The target is the ribosomal protein S18 acetylase RimI from Arthrobacter.

Target sequence: MTFTLRTATPEDAETLPRLHLAAWKESYGHLLPKEFFETREATMDESVERHRKALAGAYQPVLAHDNAGELVGMAFAAPSRDDDAPCSLELQMIYALRRVHGTGVGQALLDAVIGKDEAYLWVLEDNPRAQAFYRRNGFVPDGRRELLPPEWEELPEIRMVRPAVGG

Starting nanobody, numbered sequentially rather than by an antibody scheme: QVQLQESGGGLVQPGGSLRLSCTASESSSRILGRGWYRQISGKERELVARIESGSDSTDYSDSVKGRFTITRDNTKNTVYLQMNSLKRGDTAVYYCNAWEIRAFFMYDIWGQGTQVTVSS

Folding the sequences together gives this model.
């Protein structure tokens, strides 16, 4: 499968939140109630406008499109200012639709947003596929574990950290 | 976890001014934007003003344009809503909001709300 990468612009505001919802349903649909997804579908117009404004600012994820021009994945990393951050760069989002898994798109997205830099992330504890991908890329749990808020069923998340890859 | 605290609400006469403040308990690079919403009695919560992280890009509902101004002081983790030329129709509970990425999800964080009453 061939895919292309580019940085998002405000013109992507119509498709990006739809990609988010689709990817979340694929990965977490069995962990979250139907109402979680129904609410986000019902408020899509507001989500589009929020994305349009954010994409005009510092939120500029890298997007992956397939040969047909369909949006299939994204990643976003940013400097962390959290007091307890293990390093300065956080991978805040990365996902791809199931139909492009195993094609190299996830790896290309990761490399585009963090390169060889030291980085950390938070991932759901009950996501072994994502954790396996991060482990192959040098991420290791650092012992931090937190619960998401009650409206997200208090799902547990763990932090994983990767050292810089030889310079 | 980031928590938001509003202040500055109260009673004011038509034509008057108020300034609302919303202080975040901590800064976070995962916050994409801050904002103010309001709930007029008997109606759904509605956007009032929004300011994006990393830029000064702002957005206002049509009903407040030219009268309200949102600003940000990053050194205090605080967002302000300056409300001028207040009208009786601005009476509402005002909620501050942050829109944040966590665990690959996008979340709304809400304050507890502060009452603004415009009455003579």

All structures and changes in binding described here are computed predictions, not measurements.

Trial 1 changes the starting design's Arg30 to Gly in CDR1 and Arg102 to Trp in CDR3. Arg30 forms salt bridges with target Asp82 and Glu90, and Arg102 with target Glu146 and Glu157. The variant's predicted affinity comes out far behind that of the starting design, which remains the incumbent (the best design so far). No reliable complex emerges. Removing positive charge from both acidic patches is a plausible cause, although the substitutions cannot be judged separately.

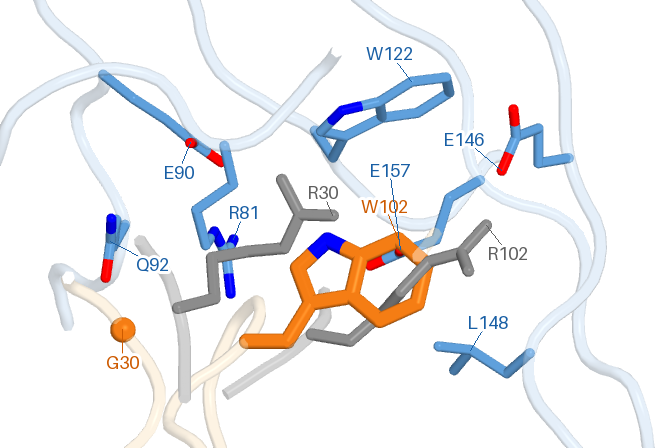
Arg30 to Gly and Arg102 to Trp near target Glu90, Glu146 and Glu157, with old side chains gray, new ones orange and target residues blue. Throughout, dashed lines are the polar contacts of just the one model drawn; the text follows the consensus of the predictions, so the two can differ.

Trial 2 changes CDR3 Ile101 to Val. The isoleucine rests against target Tyr59, Phe76, Gln92 and Met93. The predicted strength of binding shrinks, and Ile101 stays. The variant has no dependable placement; valine, one carbon shorter, may underfill this largely hydrophobic site.

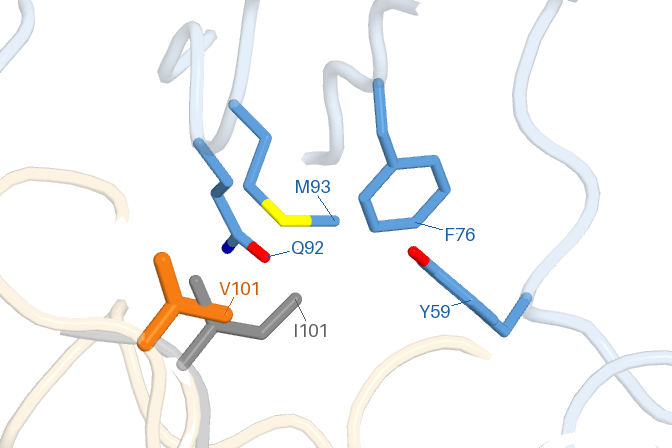
Ile101 to Val, with target Tyr59, Phe76, Gln92 and Met93.

Trial 3 combines Gly54 to Ser and Asp59 to Leu in CDR2 with Tyr107 to Ser in CDR3. Gly54 grazes target Ala58, Asp59 lies against target Lys53, and Tyr107 against target Trp152. In the prediction, this binder badly underperforms the incumbent and is dropped. Its position on the target is uncertain. Losing either a carboxylate beside a lysine or a ring beside a tryptophan could contribute.

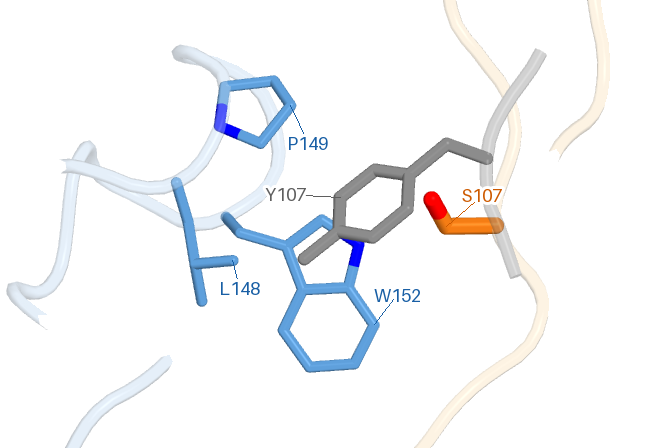
Tyr107 to Ser, with target Leu148, Pro149 and Trp152.

Trial 4 changes Phe104 to Ile and Phe105 to Gly in CDR3. Phe104 contacts target Gln92, Met93, Ile94 and Tyr134, and its backbone hydrogen-bonds to target Trp24. Phe105 sits among target Trp24, Tyr28, Leu32, Phe36 and Trp152. The pair reduces predicted binding and is not kept. Ile104 lies instead against target Tyr28, Leu124, Leu148 and Trp152, and both new residues make backbone hydrogen bonds to target Tyr95. These gains apparently fail to offset the loss of both rings.

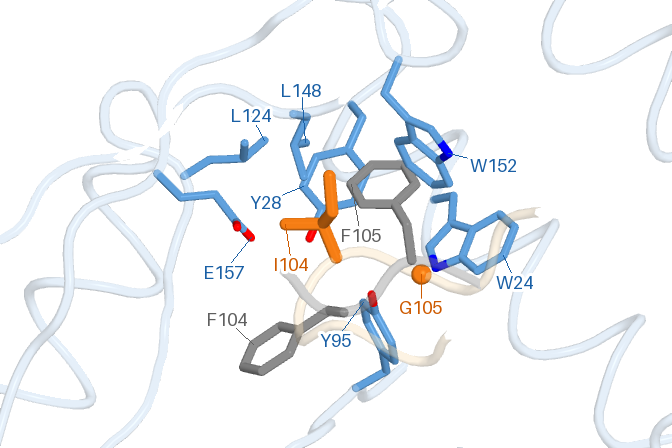
Phe104 to Ile and Phe105 to Gly, with target Trp24, Tyr28, Tyr95 and Trp152.

Trial 5 changes Trp99 to Met in CDR3, where the indole lies against Arg50 and His51 of a target helix. By the model's reckoning, the variant is a much weaker binder, so Trp99 is retained. No credible binding mode is found. A flexible methionine probably cannot replace the broad, flat surface that tryptophan offers these side chains.

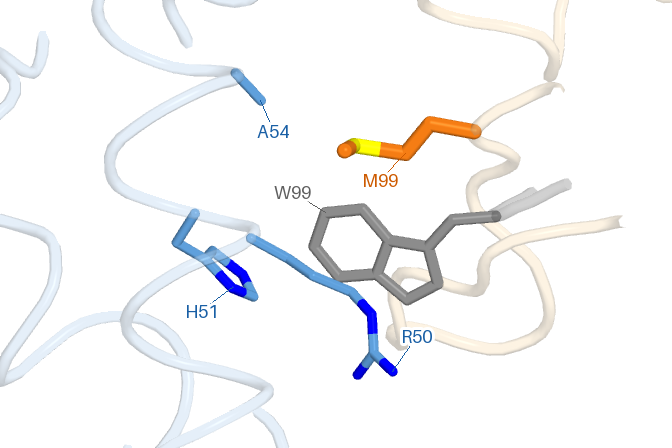
Trp99 to Met, with target Arg50, His51 and Ala54.

Trial 6 changes Arg30 to Asn, at the residue that pairs with target Asp82 and Glu90 and leans on target Gln92. Computed affinity falls far behind the incumbent's, and the substitution is discarded. The complex is poorly defined. Short, neutral asparagine cannot form the salt bridges, which may matter with the starting CDR3 in place.

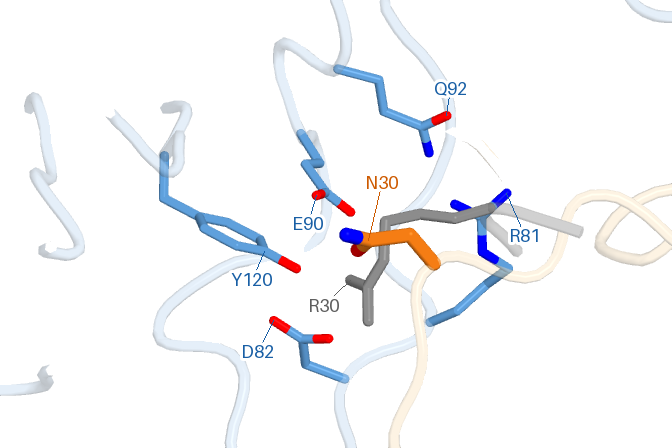
Arg30 to Asn, with target Asp82, Glu90 and Gln92.

Trial 7 combines Arg30 to Gly, Ile101 to Val and Phe104 to Pro. The original residues respectively engage target Asp82 and Glu90, the site around target Phe76, and target Gln92 to Ile94. The predicted strength of binding persists at about the same level, and the incumbent stands. Gly30 only brushes the target, while Val101 keeps the isoleucine's partners and adds a backbone hydrogen bond to target Arg81. Pro104 meets target Tyr28, Leu124 and Leu148 and hydrogen-bonds through its backbone to target Tyr95. Since Val101 alone is unfavorable, something else here seems to compensate.

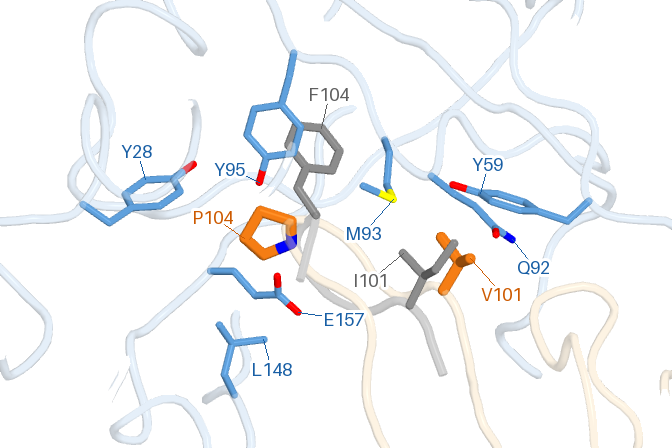
Phe104 to Pro and Ile101 to Val, with target Tyr28, Tyr59, Met93 and Tyr95.

Trial 8 combines Arg30 to Gly, Ala103 to Ser and Phe105 to Gly. Arg30 holds its salt bridges, Ala103 in CDR3 touches target Leu148, and Phe105 occupies the aromatic cluster around target Trp24. The modelled binder performs far below the incumbent and is set aside. It cannot be placed with confidence. Giving up a charged contact and a large hydrophobic one together may be more than this loop arrangement tolerates.

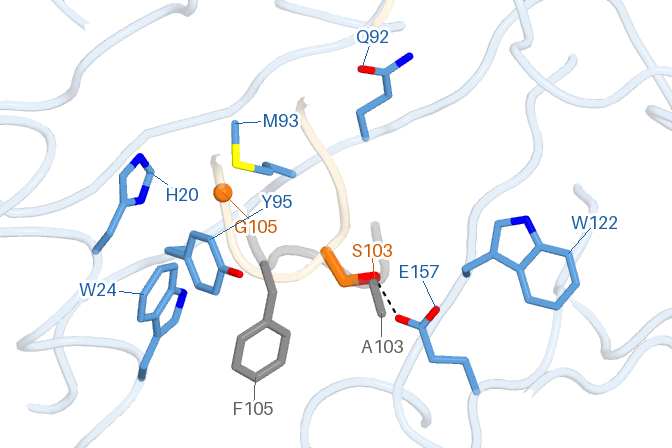
Phe105 to Gly and Ala103 to Ser, with target Trp24, Gln92, Trp122 and Glu157.

Trial 9 changes Phe104 to Pro alone, replacing the ring that contacts target Gln92, Met93, Ile94 and Tyr134. The substitution boosts predicted binding, and the variant becomes the incumbent. Pro104 keeps the backbone hydrogen bond to target Trp24, adds one to target Tyr95, and nestles against target Tyr28 and Leu124, although binder Met106 loses touch with target His51. Ile104 made similar contacts in trial 4, so proline's particular contribution may be to restrain the loop in a suitable shape.

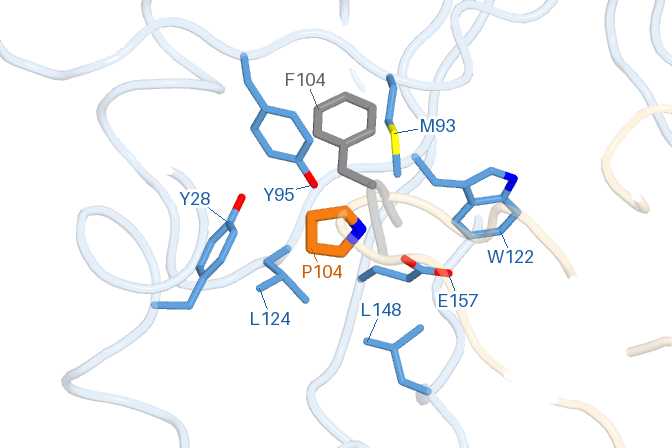
Phe104 to Pro, with target Tyr28, Tyr95 and Leu124.

Trial 10 changes Asp108 to Ile in CDR3, where the aspartate forms a salt bridge with target Arg50. The model rates the variant a far weaker binder than the incumbent, and Asp108 stays. No trustworthy complex results, probably because a nonpolar side chain deprives the arginine of a countercharge.

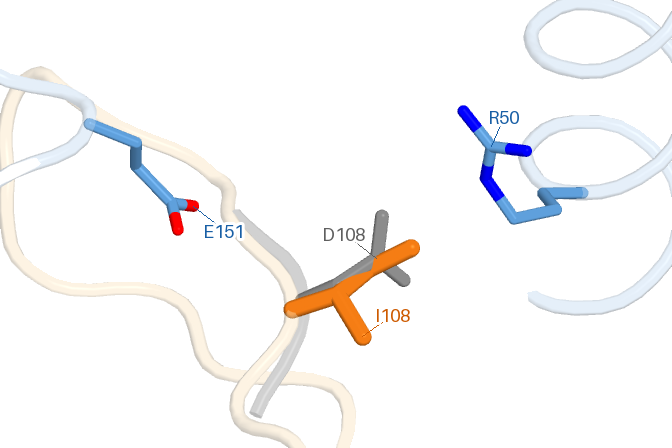
Asp108 to Ile, with target Arg50 and Glu151.

Trial 11 changes Phe105 to Leu. In the incumbent, this ring contacts target Trp24, Tyr28, Leu32, Phe36, Leu148 and Trp152. Predicted affinity comes out well behind, and the leucine is rejected. It reaches only target Trp24, Tyr28 and Trp152, while binder Pro104 loses its hydrogen bond to target Trp24 and binder Ser29 its bonds to target Pro79 and Gln92. Leucine may be bulky enough to constrain the loop without filling the cluster as phenylalanine does.

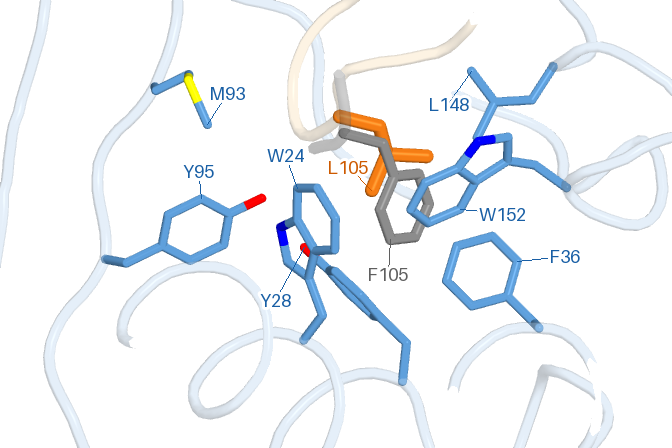
Phe105 to Leu, with target Trp24, Tyr28, Phe36 and Trp152.

Trial 12 combines Ala103 to Ser, Phe105 to Gly and Tyr107 to Ile. Ala103 now only skims target Gln92, Trp122, Leu148 and Glu157, Phe105 fills the aromatic cluster, and Tyr107 rests on target Trp152. The computed strength of binding grows, and all three substitutions enter the incumbent. Ser103 hydrogen-bonds to target Glu157 and the backbone of target Trp122, and pairs backbone to backbone with target Gln92. Gly105 makes little contact, and Ile107 covers target Pro149 and Trp152. Glycine may let the loop settle where serine can form these bonds. Ser103 and Gly105 also appeared in trial 8, so their value seems to depend on context, here Pro104, Ile107 and an intact Arg30.

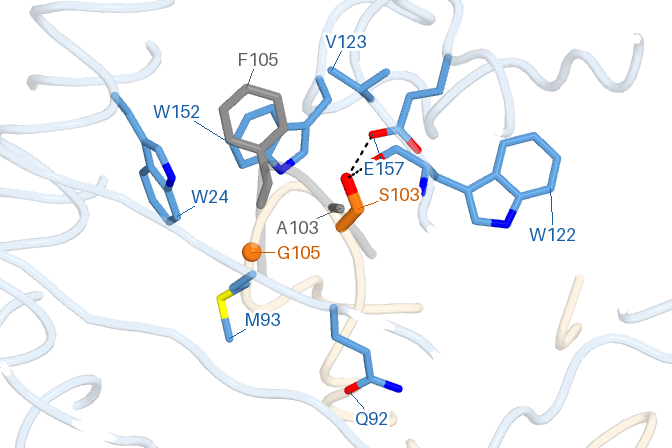
Phe105 to Gly and Ala103 to Ser, with target Trp24, Gln92, Trp122 and Glu157.

Trial 13 combines Leu32 to Phe in CDR1 with Asn97 to Asp and Ile101 to Val in CDR3. Leu32 lightly touches target Ala54, Asn97 hydrogen-bonds to target Arg50, and Ile101 contacts target Tyr59, Phe76 and Met93. The binder is predicted to underperform the incumbent and is not adopted. Phe32 reaches target Ala58, Tyr59 and Phe76, and Asp97 forms a salt bridge with target Arg50, but Val101 loses target Met93. That loss is consistent with trial 2, though the contacts overall do not explain the decline.

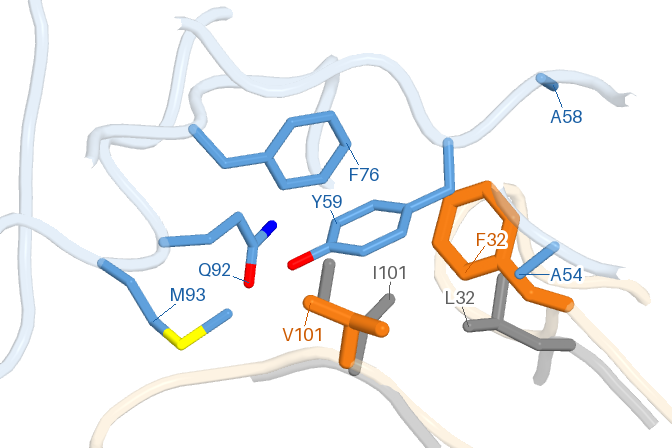
Ile101 to Val and Leu32 to Phe, with target Ala58, Tyr59, Phe76 and Met93.

Trial 14 changes Arg102 to Gln and Gly105 to Ala. Arg102 pairs with target Glu157, and Gly105 lies just within reach of target Trp24 and Met93. The combination sharply reduces predicted binding and is abandoned. With no well-defined complex to inspect, either the lost charge or the added methyl group could be responsible.

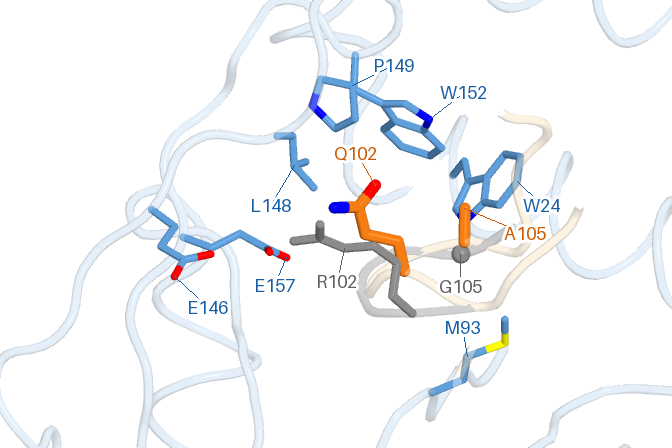
Arg102 to Gln and Gly105 to Ala, with target Trp24, Met93 and Glu157.

Trial 15 combines Arg30 to Ile, Asp59 to Gln and Arg102 to Lys. The outgoing residues form salt bridges with target Asp82 and Glu90, Lys53, and Glu157, respectively. By the model's estimate, the variant is about as good a binder as the incumbent, which stays. Ile30 rests on target Gln92, while Gln59 and Lys102 make only glancing contacts. Binder Ser28 gains contact with target Arg81 and Asp82, and binder Leu32 with target Ala54. The salt bridges thus appear dispensable in this setting, perhaps because new packing offsets their loss.

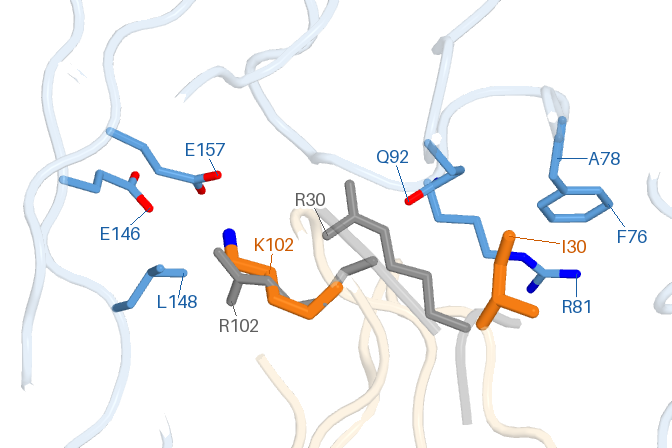
Arg30 to Ile and Arg102 to Lys, with target Gln92, Glu146 and Glu157.

Trial 16 changes Glu100 to Ala and Met106 to Phe in CDR3. Glu100 has no persistent target contact, and Met106 touches target His51 and Tyr59. Predicted affinity comes out ahead, making this variant the incumbent. Phe106 keeps those partners, adds target His20, Trp24 and Met93, and makes a backbone hydrogen bond to target Trp152. Binder Ile101 regains target Gln92, although Ile107 loses target Trp152. The ring probably fills this aromatic site better than methionine. Ala100 also stays clear of the target, but an indirect contribution cannot be excluded.

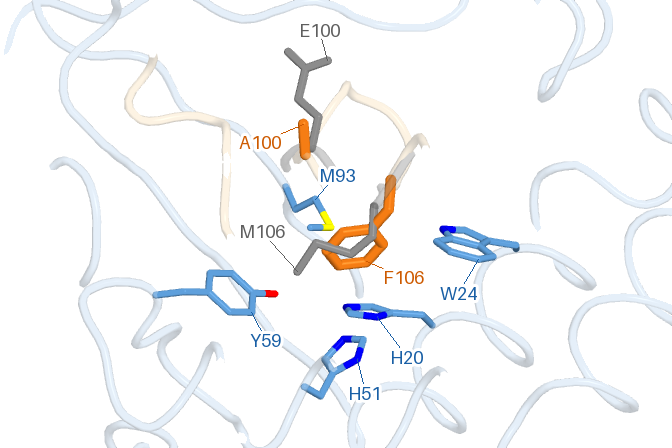
Met106 to Phe and Glu100 to Ala, with target His20, Trp24, His51, Tyr59 and Met93.

Trial 17 combines Ser28 to Phe in CDR1, Arg50 to Gln in CDR2 and Ser103 to Leu in CDR3. Ser28 grazes target Arg81, binder Arg50 pairs with target Glu46 while lying near the target's own Arg50, and Ser103 hydrogen-bonds to target Trp122 and Glu157. The expected strength of binding shrinks greatly, and none of the three is kept. The variant has no convincing placement. Leucine lacks serine's hydroxyl and may crowd its site, and the lost salt bridge could also matter.

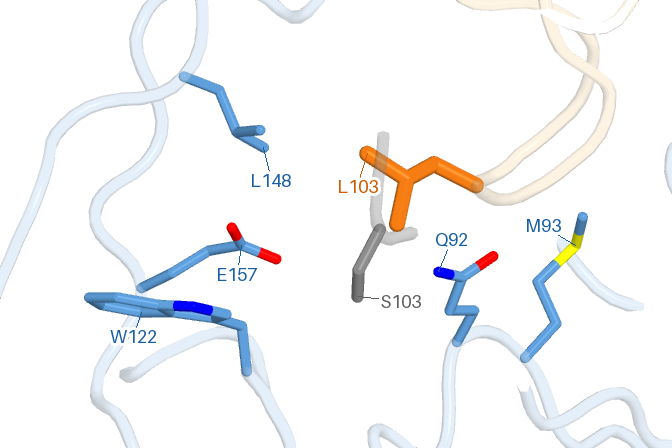
Ser103 to Leu, with the variant laid onto the earlier design's pose beside target Gln92, Trp122 and Glu157.

Trial 18 changes Gly105 to Ala alone. The glycine makes faint contact with target Trp24, Met93 and Trp152. The binder is predicted to underperform the incumbent by a wide margin, so Gly105 remains. Ala105 presses against target Trp152, but hydrogen bonds disappear between binder Asn97 and target Arg50, binder Ser103 and target Glu157, and binder Phe106 and target Trp152. This version of the loop probably needs glycine's small size or backbone freedom, which could also account for trial 14.

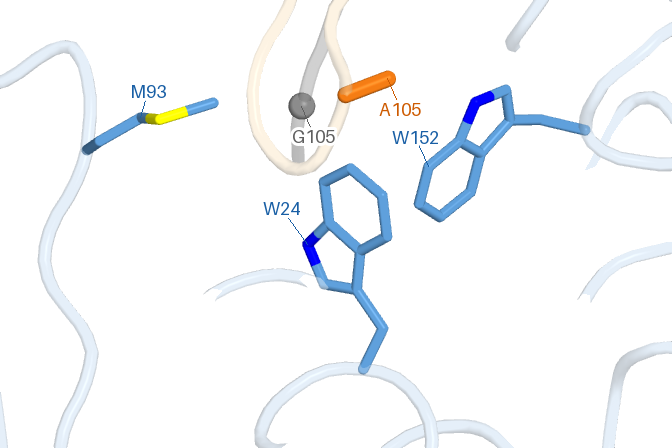
Gly105 to Ala, with target Trp24, Met93 and Trp152.

The best design overall comes from trial 16 and is predicted to bind far better than the start, with a confidently modelled interface. It carries Glu100 to Ala, Ala103 to Ser, Phe104 to Pro, Phe105 to Gly, Met106 to Phe and Tyr107 to Ile, all in CDR3.

Final sequence: QVQLQESGGGLVQPGGSLRLSCTASESSSRILGRGWYRQISGKERELVARIESGSDSTDYSDSVKGRFTITRDNTKNTVYLQMNSLKRGDTAVYYCNAWAIRSPGFIDIWGQGTQVTVSS

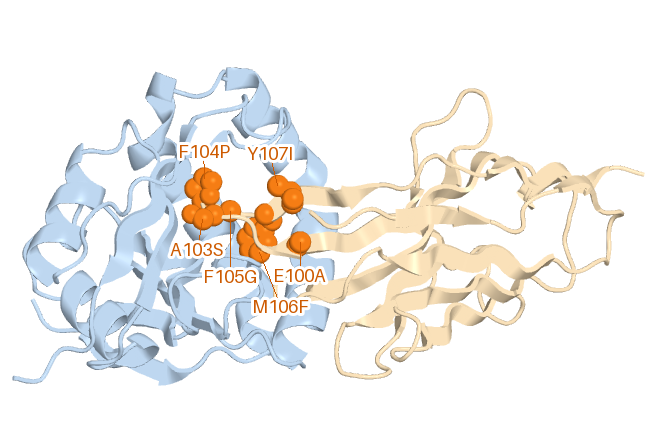
The whole final complex, with the target pale blue, the binder pale orange and side chains that differ from the start as orange spheres.

For this target, the predictions favor an interface carried mainly by CDR3. Its hydrophobic anchors are a broad aromatic at binder position 99 against target Arg50 and His51, isoleucine at 101 against target Tyr59, Phe76 and Met93, and phenylalanine at 106 among target His20, Trp24 and His51. Between them, the preferred loop has a small hydrogen-bonding side chain at 103 for target Trp122 and Glu157, proline at 104 near target Tyr28 and Tyr95, and glycine at 105. Isoleucine at 107 covers target Pro149. Apart from Pro104, the new residues are supported only in combination.

Among charged residues, the predictions favor an acid at binder position 108 opposite target Arg50. Binder arginines at 30, 50 and 102 complement acidic patches on the target, although those at 30 and 102 can be replaced in some combinations. The substitutions to avoid are methionine at 99, valine at 101, a nonpolar residue at 108 and, in the original loop, asparagine at 30. At 105, phenylalanine suits the earlier loop and glycine the remodelled one, whereas leucine in the former and alanine in the latter each weaken predicted binding severely.